Fitting a nanobody to bacterial thioredoxin

The patch of bacterial thioredoxin that this nanobody covers is built mostly from loops, with a few residues from helices and a strand. It includes a tryptophan, a cysteine, prolines and several aliphatic side chains, along with an arginine and a glutamate. Thioredoxin is a small protein that reduces disulfide bonds in other proteins.

The target sequence: MGALSVNSDNFDCEVLKCSKPVIVDFWASWCGPCMRLSPIIDEIADELSDKVKIVKVNTEENPSINTQYNVLSIPTLILFKNGKMIDSMIGVSSKKNISDWILSII

The starting nanobody: QLQLVESGGGLVQAGGSMRLSCAASGFSSSDLYGWHRQAPGKQRELVAKIRGGITDYDDSVKGRFTISRDNTKNTVYLQMNSLKVEDTAVYYCAAWAEYYDTMHFYWGQGTQVTVSS

Modelled complex:
């Protein structure tokens, strides 16, 4: 139920080597906008589970991942496809906007 | 309007002490502040952070470094004691602050700390 939590130990396996497109939600517990987005992301993860994998990365616990992908704003959604960063969306948006964005690029 | 300006760096002998300052213009007392450092040839790393009086430190500096904030001066400090040559780096003041529907990360320009043996 909801999006899988991923860390530096399993990022390669769960994100870069995944055969499905992967959306990574970069967040932190002190981030108000992130908390507003979280339930929306969980719903999308359930509804689109056959088309895309959605995971969450806690930026406080995984600073090396933030640096690697130059994450300077949260929440940030990054789409990976075949191990490559394809696109990103910064900030809170509606469920429809996020779903449409995902479906337009997978 | 939002600006972080570091000062206080320089040359110091191993075992010595130094205090870095960061003027945090336009930031609030509830924002998350940190000090990061980047040694030559290495990745930038978080050294210490503070939010609402709650602090956290990298293991390599625990017991030697203290982060604090003076709300009346809107200034963040890093007190560095028992300095080691391995502490040589450019030190950056950083903050996460709300910007519209995001939390955005800000850096200062950095201040060099050189610890000689």
């Amino acid at each position: 139920m909801g999006a899988l939590s991923v860390n530096s130990d399993n990022f390669d396996c769960e994100v870069l080597k995944c055969s499905k497109p992967v959306i990574v939600d970069f967040w932190a517990s002190w981030c108000g906008p992130c908390m507003r987005l979280s339930p929306i992301i969980d719903e999308i993860a359930d509804e689109l589970s056959d088309k895309v994998k959605i995971v969450k990365v806690n930026t406080e616990e995984n600073p090396s991942i933030n640096t690697q992908y130059n994450v300077l704003s949260i929440p940030t959604l990054i789409l990976f496809k075949n191990g490559k960063m394809i696109d990103s969306m910064i900030g809170v948006s509606s469920k429809k906007n996020i779903s449409d964005w995902i479906l337009s690029i997978i | 309007q939002l600006q972080l300006v570091e000062s206080g760096g320089g040359l110091v002998q191993a075992g010595g002490s130094m205090r870095l300052s960061c003027a945090a213009s336009g930031f609030s007392s509830s924002d998350l502040y940190g000090w990061h450092r980047q040694a030559p040839g290495k990745q930038r790393e978080l050294v210490a952070k503070i939010r609402g009086g709650i602090t956290d430190y990298d293991d390599s500096v625990k017991g030697r470094f203290t982060i604090s904030r003076d709300n009346t001066k809107n200034t963040v400090y890093l007190q560095m004691n028992s300095l080691k040559v391995e502490d040589t780096a450019v030190y950056y003041c950083a903050a996460w602050a709300e910007y519209y529907d995001t939390m955005h990360f800000y850096w200062g320009q950095g201040t060099q700390v050189t610890v000689s043996s």

All structures and binding effects here are computed, and nothing has been measured. Residues are numbered sequentially along each chain, without an antibody numbering scheme. Each mutant is made from the parent, the best design up to that point, and every swap lies in one of the nanobody's binding loops, CDR1, CDR2 or CDR3.

Leu32Trp + His104Phe, in CDR1 and CDR3, leaves predicted binding about the same. Neither the starting design nor this mutant can be placed reliably on the target, so there are no contacts to compare. The starting design remains the parent.

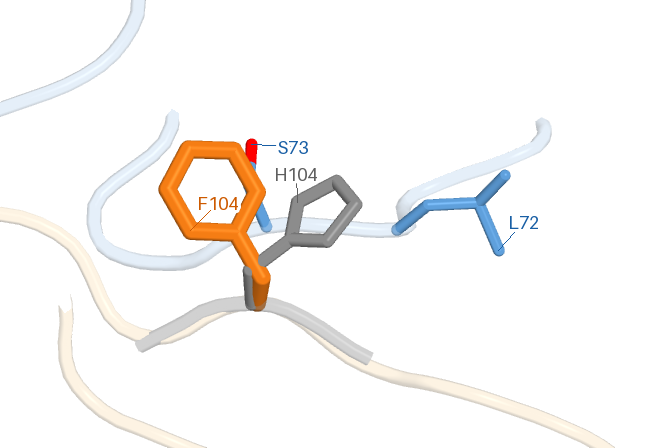
His104Phe beside target Leu72 and Ser73, with the old side chain in gray, the new one in orange and target residues in blue. Only one of the repeated predictions is pictured each time, with dashes for its possible hydrogen bonds; the description keeps to bonds found in a majority of the models.

With Thr102Val in CDR3, computed binding goes up. The nanobody now has a well-defined position, with Val102 resting against target Ser73 and Ile90. Valine is nearly threonine's shape but has a methyl in place of the hydroxyl, which suggests that this spot prefers a nonpolar group. This mutant becomes the parent.

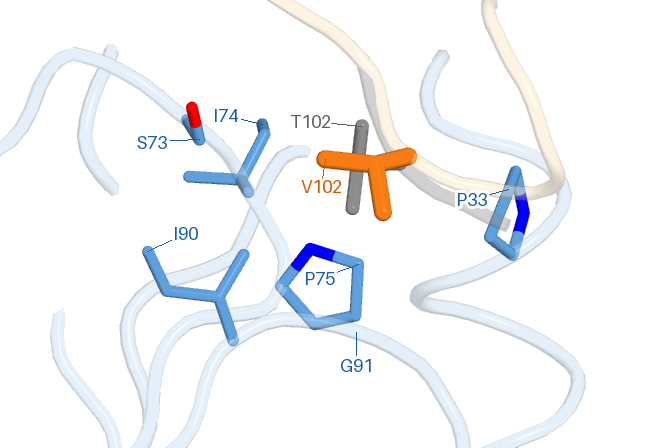
Thr102Val among target Pro33, Ser73, Ile74, Pro75, Ile90 and Gly91.

Phe105Tyr, further along CDR3, makes predicted binding weaker. The parent's Phe105 lies against target Leu72, and their backbones share a hydrogen bond. With tyrosine, the placement of the whole nanobody becomes uncertain. The added hydroxyl may be hard to accommodate beside a hydrophobic side chain.

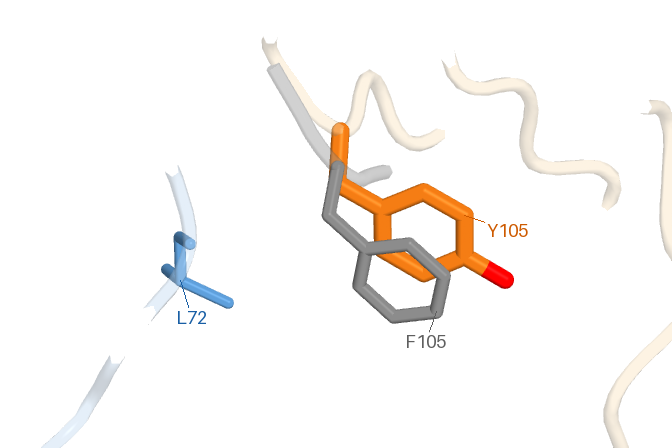
Phe105Tyr next to target Leu72.

Computed binding goes down with Asp101Trp. In the parent, this CDR3 aspartate forms a salt bridge with target Arg36, whereas the mutant has no dependable binding mode. The swap removes a charge and adds a bulky ring, and this result alone cannot separate the two effects.

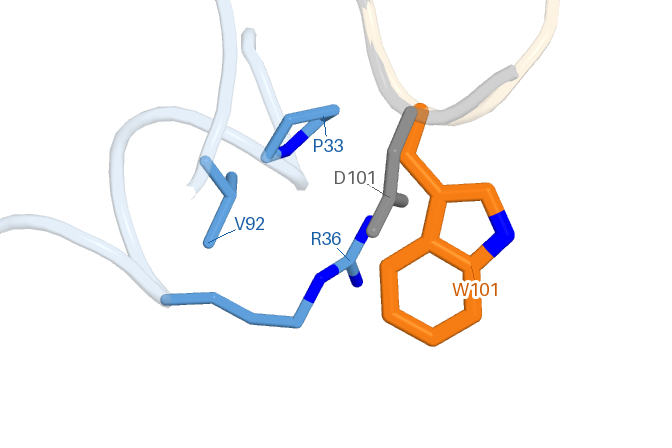
Asp101Trp with target Pro33, Arg36 and Val92.

For His104Asn, predicted binding is weaker. His104 makes a hydrogen bond to target Ser73, and although asparagine can also form such bonds, no reliable complex emerges. Perhaps its shorter amide cannot stand in for the histidine ring.

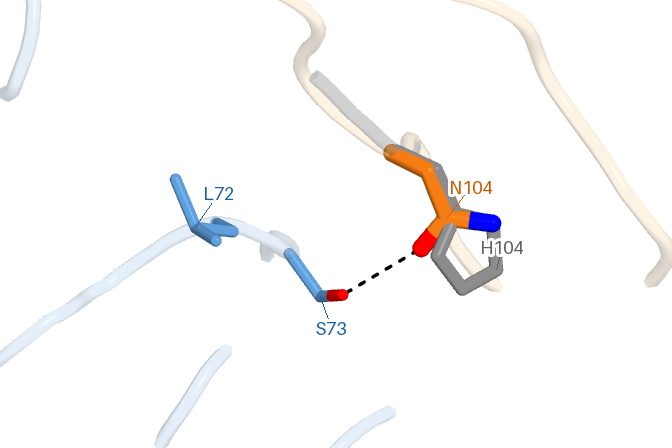
His104Asn beside target Leu72 and Ser73.

Arg51Phe + Val102Ala gives stronger predicted binding and becomes the parent. In CDR2, Arg51 had a hydrogen bond to the backbone of target Trp30, and Phe51 instead lays its ring against that tryptophan. In CDR3, the smaller Ala102 just grazes target Pro33, Ile74, Pro75, Ile90 and Gly91.

Other contacts change too. The nanobody's Trp96 now reaches target Leu72 and Ser73, its Asp101 gains a backbone hydrogen bond with target Val92, and its Met103 loses packing against target Ile74. CDR3 seems to settle differently, though neither swap can be credited alone.

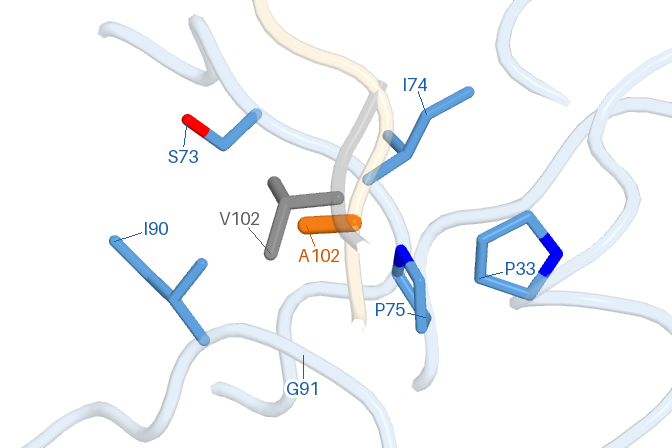
Val102Ala among target Pro33, Ser73, Ile74, Pro75, Ile90 and Gly91.

Trp96Phe sends computed binding sharply down. This CDR3 tryptophan spans target Trp30, Leu72, Ser73 and Ile74, linking two loops of the site, and with phenylalanine the nanobody has no clear position. A single ring is probably too small to cover the same hydrophobic surface.

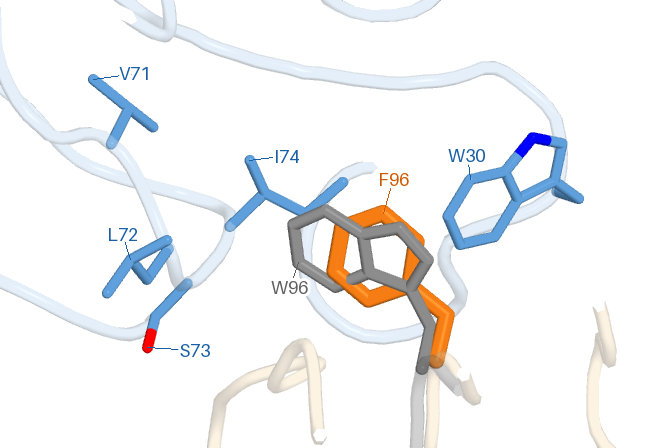
Trp96Phe with target Trp30, Val71, Leu72, Ser73 and Ile74.

After Asp101Gly, predicted binding is essentially unchanged, and the parent stays. Here Asp101 sits against target Gly91 and Val92. Glycine gives up that packing but keeps the backbone hydrogen bond with Val92. The main chain appears to be what matters, so tryptophan's earlier trouble more likely came from bulk than from lost charge.

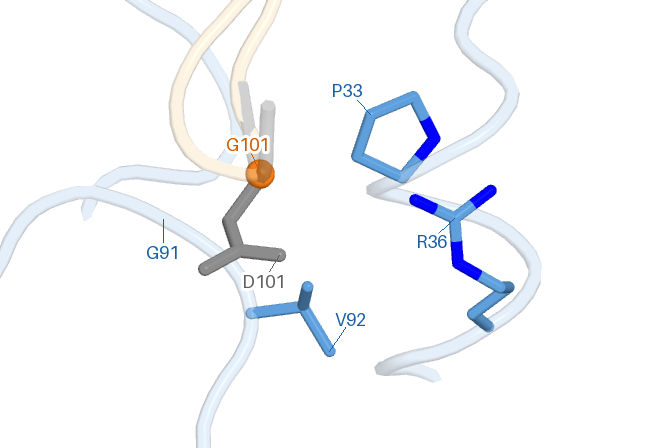
Asp101Gly near target Pro33, Arg36, Gly91 and Val92.

His104Phe, this time alone, holds computed binding level and is not kept. The hydrogen bond to target Ser73 gives way to packing against the same residue. Since phenylalanine is tolerated and asparagine was not, a flat ring may count for more here than polarity.

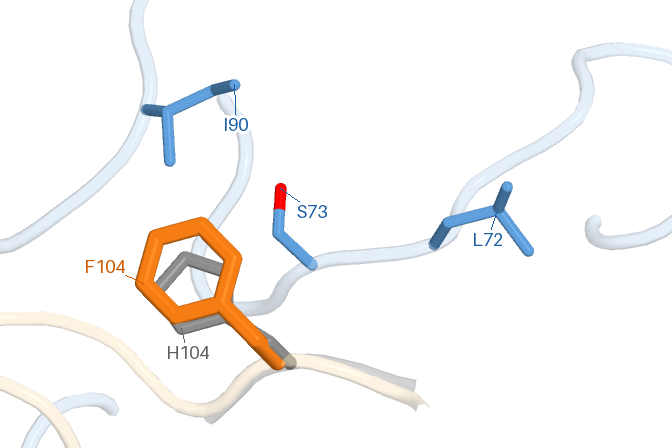
His104Phe with target Leu72, Ser73 and Ile90.

With Tyr100Asp + Phe105Leu, both in CDR3, predicted binding is much stronger, and the pair is carried forward. Tyr100 only brushed target Arg36, and Asp100 has no consistent partner. Leu105 keeps both the packing and the backbone hydrogen bond with target Leu72. These contacts do not explain so large a gain. A negative charge in the neighborhood of Arg36 might help, as might a better fit from leucine, but the swaps are not tested separately.

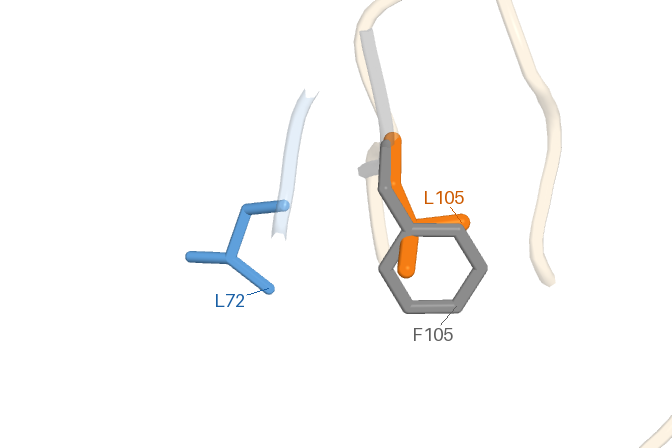
Phe105Leu next to target Leu72.

Lys49Asn in CDR2 lowers computed binding. Lys49 forms a salt bridge with target Glu60, which the shorter, neutral asparagine hardly reaches. Losing that charge pair is the likely cost.

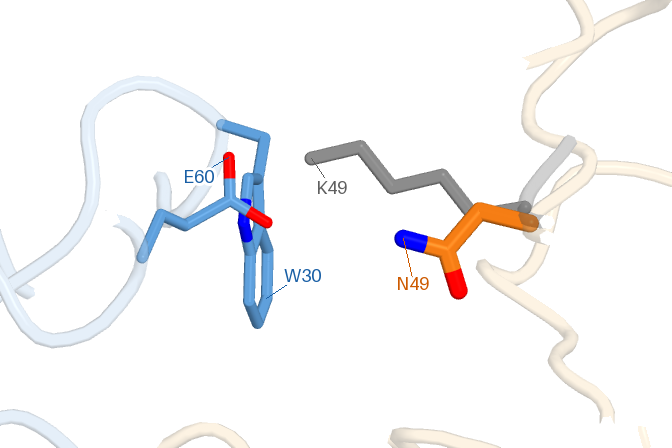
Lys49Asn with target Trp30 and Glu60.

Predicted binding is stronger with Ala97Thr, which joins the parent. Neither residue makes lasting contact with the target, so the interface offers no direct explanation. Threonine may help shape CDR3 next to the nanobody's Trp96, but that is a guess.

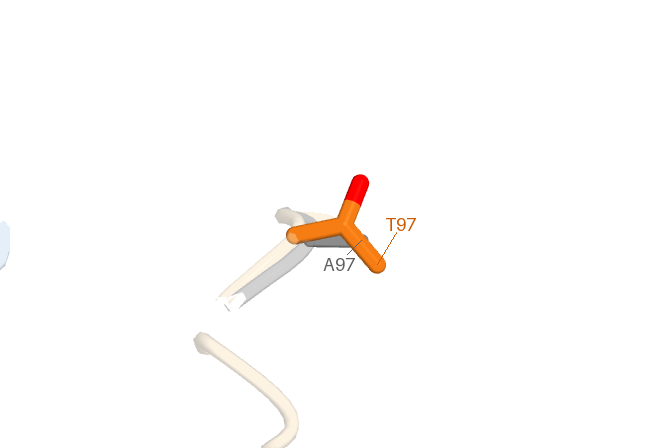
Ala97Thr, with no target residue close enough to be drawn.

When the swap is Ala102Thr, computed binding goes down steeply. Alanine's light contacts with target Pro33, Ile74, Pro75, Ile90 and Gly91 are replaced by packing against Gly91 alone. The nanobody's Asp101 also loses its backbone hydrogen bond with target Val92, and its His104 stops packing against target Ser73. A hydroxyl in this mostly nonpolar spot seems to unsettle the loop, consistent with the earlier gain from replacing Thr102.

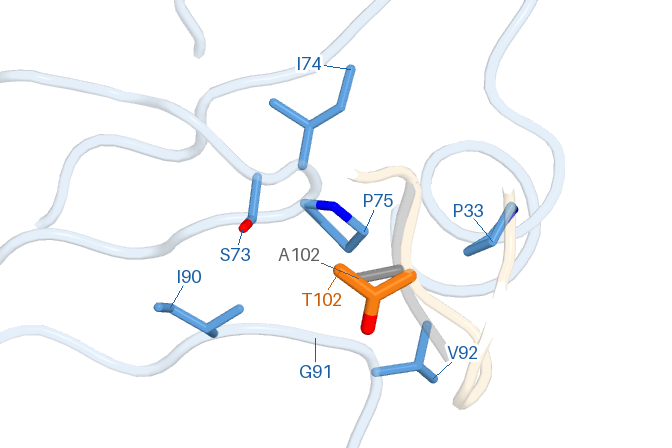
Ala102Thr among target Pro33, Ser73, Ile74, Pro75, Ile90, Gly91 and Val92.

Phe51Leu makes little difference to predicted binding, so Phe51 stays. Leucine only skims target Trp30, where phenylalanine lay against it. Close aromatic packing is apparently optional at this CDR2 position, at least when the replacement is also hydrophobic.

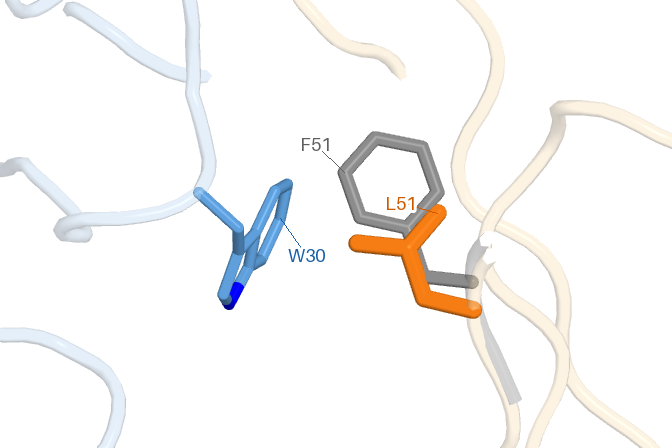
Phe51Leu beside target Trp30.

For the CDR3 pair Trp96Leu + Met103Gln, predicted binding is far weaker. Leu96 still touches target Trp30 and Ile74 and adds Cys31, but loses Leu72 and Ser73. Gln103 keeps methionine's contacts with target Cys31 and Pro33 and its backbone hydrogen bond with Ile74. It also bonds to the backbone of target Gly32, but no longer meets Trp30.

The whole nanobody shifts. Its His36 comes against target Trp30 and Glu60, and its Gln43 against target Glu61. Meanwhile, its Lys49 loses the salt bridge to target Glu60, and its Phe51 and Glu98 come away from target Trp30 and Pro33, respectively. Less hydrophobic surface at the center plausibly lets the binder slide, though the blame cannot be divided between the swaps.

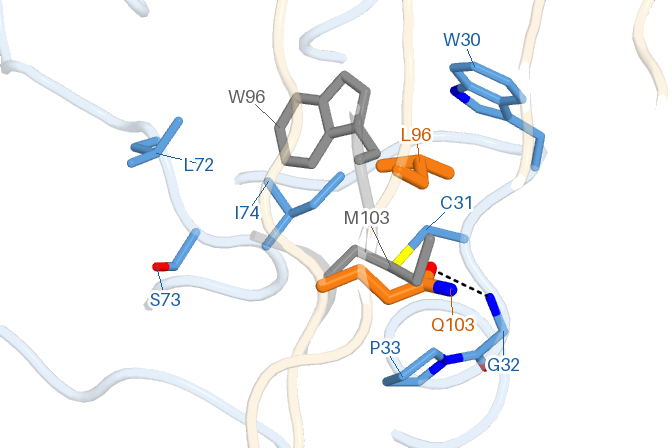
Trp96Leu + Met103Gln with target Trp30, Cys31, Gly32, Pro33, Leu72, Ser73 and Ile74.

Computed binding holds steady with Ala102Phe, and alanine is retained. Phe102 leans on target Ile90. The nanobody's His104 moves its packing from target Ser73 to Leu72 and bonds to that leucine's backbone, while its Asp100 gains a backbone hydrogen bond to target Arg36. Since so large a ring is accommodated, threonine's problem looks like polarity rather than size.

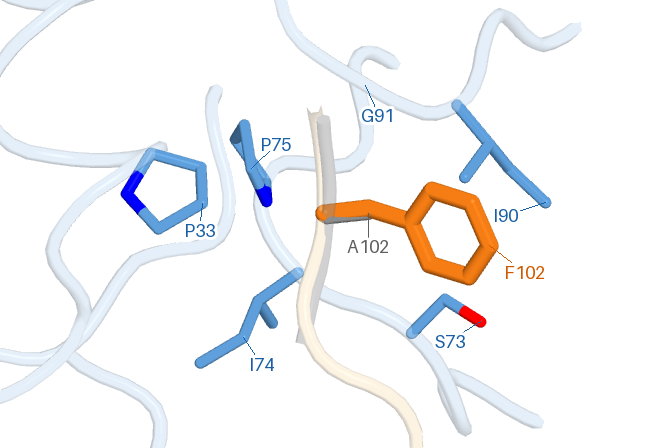
Ala102Phe among target Pro33, Ser73, Ile74, Pro75, Ile90 and Gly91.

Glu98Lys + Asp100Tyr weakens predicted binding. In the parent's CDR3, Glu98 rests on target Pro33 and forms a salt bridge with target Arg36, whereas Lys98 puts a positive charge close to that arginine. Asp100 barely reaches target Gly91, and Tyr100 finds no regular partner. Trading attraction for repulsion is a plausible cause, but the return of tyrosine may contribute.

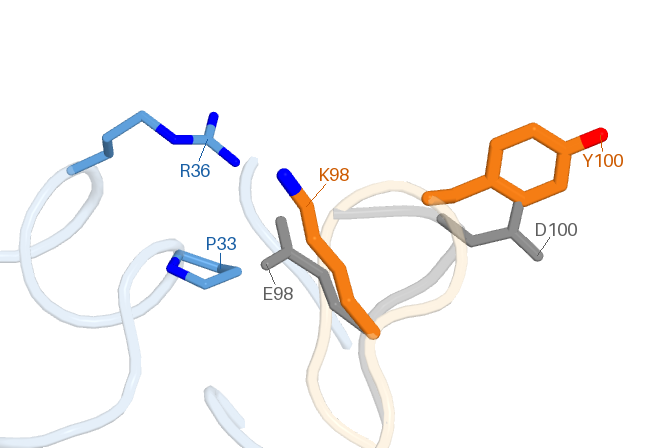
Glu98Lys + Asp100Tyr near target Pro33 and Arg36.

Asp101Val + His104Ser brings a large drop in computed binding. Asp101 has a salt bridge with target Arg36 in this parent. Valine loses it, while lying against target Gly91 and Val92 and preserving the backbone hydrogen bond. Ser104 still bonds to target Ser73 but lacks histidine's packing. The missing ring would fit the asparagine result, although valine's branched shape or the lost charge could also matter.

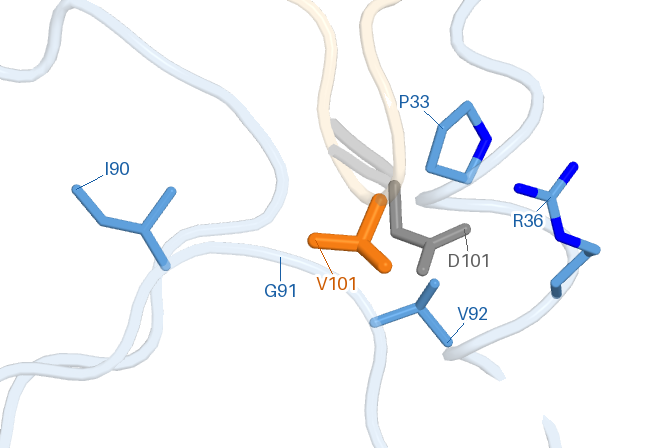
Asp101Val with target Pro33, Arg36, Ile90, Gly91 and Val92.

Asp101Gly, repeated on the current parent, leaves predicted binding about where it was and is not adopted. Glycine loses the salt bridge with target Arg36 and the packing against target Val92, yet the backbone hydrogen bond with Val92 survives. This salt bridge therefore seems dispensable, and its loss alone is unlikely to explain the previous drop.

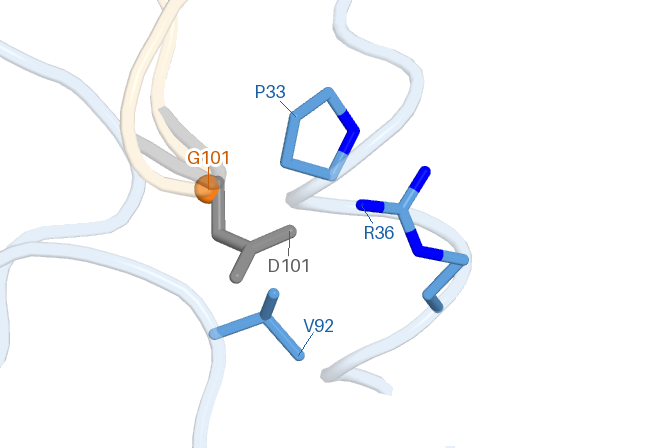
Asp101Gly near target Pro33, Arg36 and Val92.

The best design overall is the parent that emerged with Ala97Thr. Relative to the start it carries Arg51Phe + Ala97Thr + Tyr100Asp + Thr102Ala + Phe105Leu. Its predicted binding is far stronger, and its interface is modelled with confidence.

Its sequence: QLQLVESGGGLVQAGGSMRLSCAASGFSSSDLYGWHRQAPGKQRELVAKIFGGITDYDDSVKGRFTISRDNTKNTVYLQMNSLKVEDTAVYYCAAWTEYDDAMHLYWGQGTQVTVSS

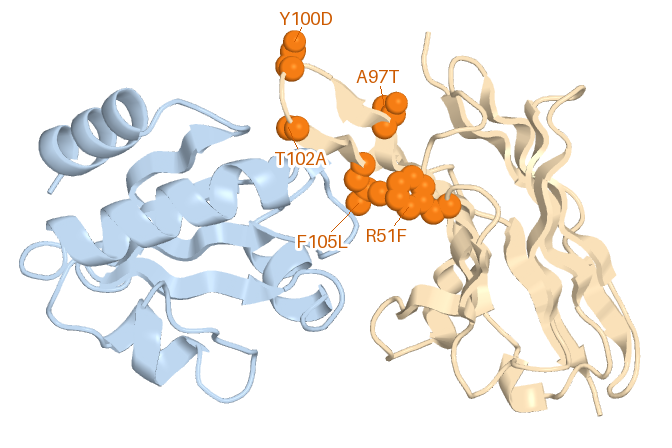
The whole final complex, with the target in pale blue, the nanobody in pale orange and side chains that differ from the start as orange spheres.

Against this target, the predictions favor a CDR3 that pairs backbone to backbone with the surface, with nanobody positions 101, 103 and 105 bonding to target Val92, Ile74 and Leu72, respectively. They also favor hydrophobic cover for target Trp30, supplied by the nanobody's Leu32, Phe51, Trp96 and Met103. Position 96 appears to need tryptophan, while 51 accepts phenylalanine or leucine. Nanobody position 102 does best with a nonpolar side chain, 104 with a ring, and 105 with a hydrophobe such as leucine.

Around that center, the predictions favor complementary charges, with nanobody Lys49 facing target Glu60 and, on less direct evidence, Glu98 facing target Arg36. The nanobody's Thr97 and Asp100 are worth keeping although their roles are unclear, and position 101 works as aspartate or glycine. The changes to avoid in the binder are a hydroxyl at 102 or 105, a smaller residue at 96, a small polar one at 104, bulk at 101, loss of the charge at 49, and probably a positive charge beside target Arg36.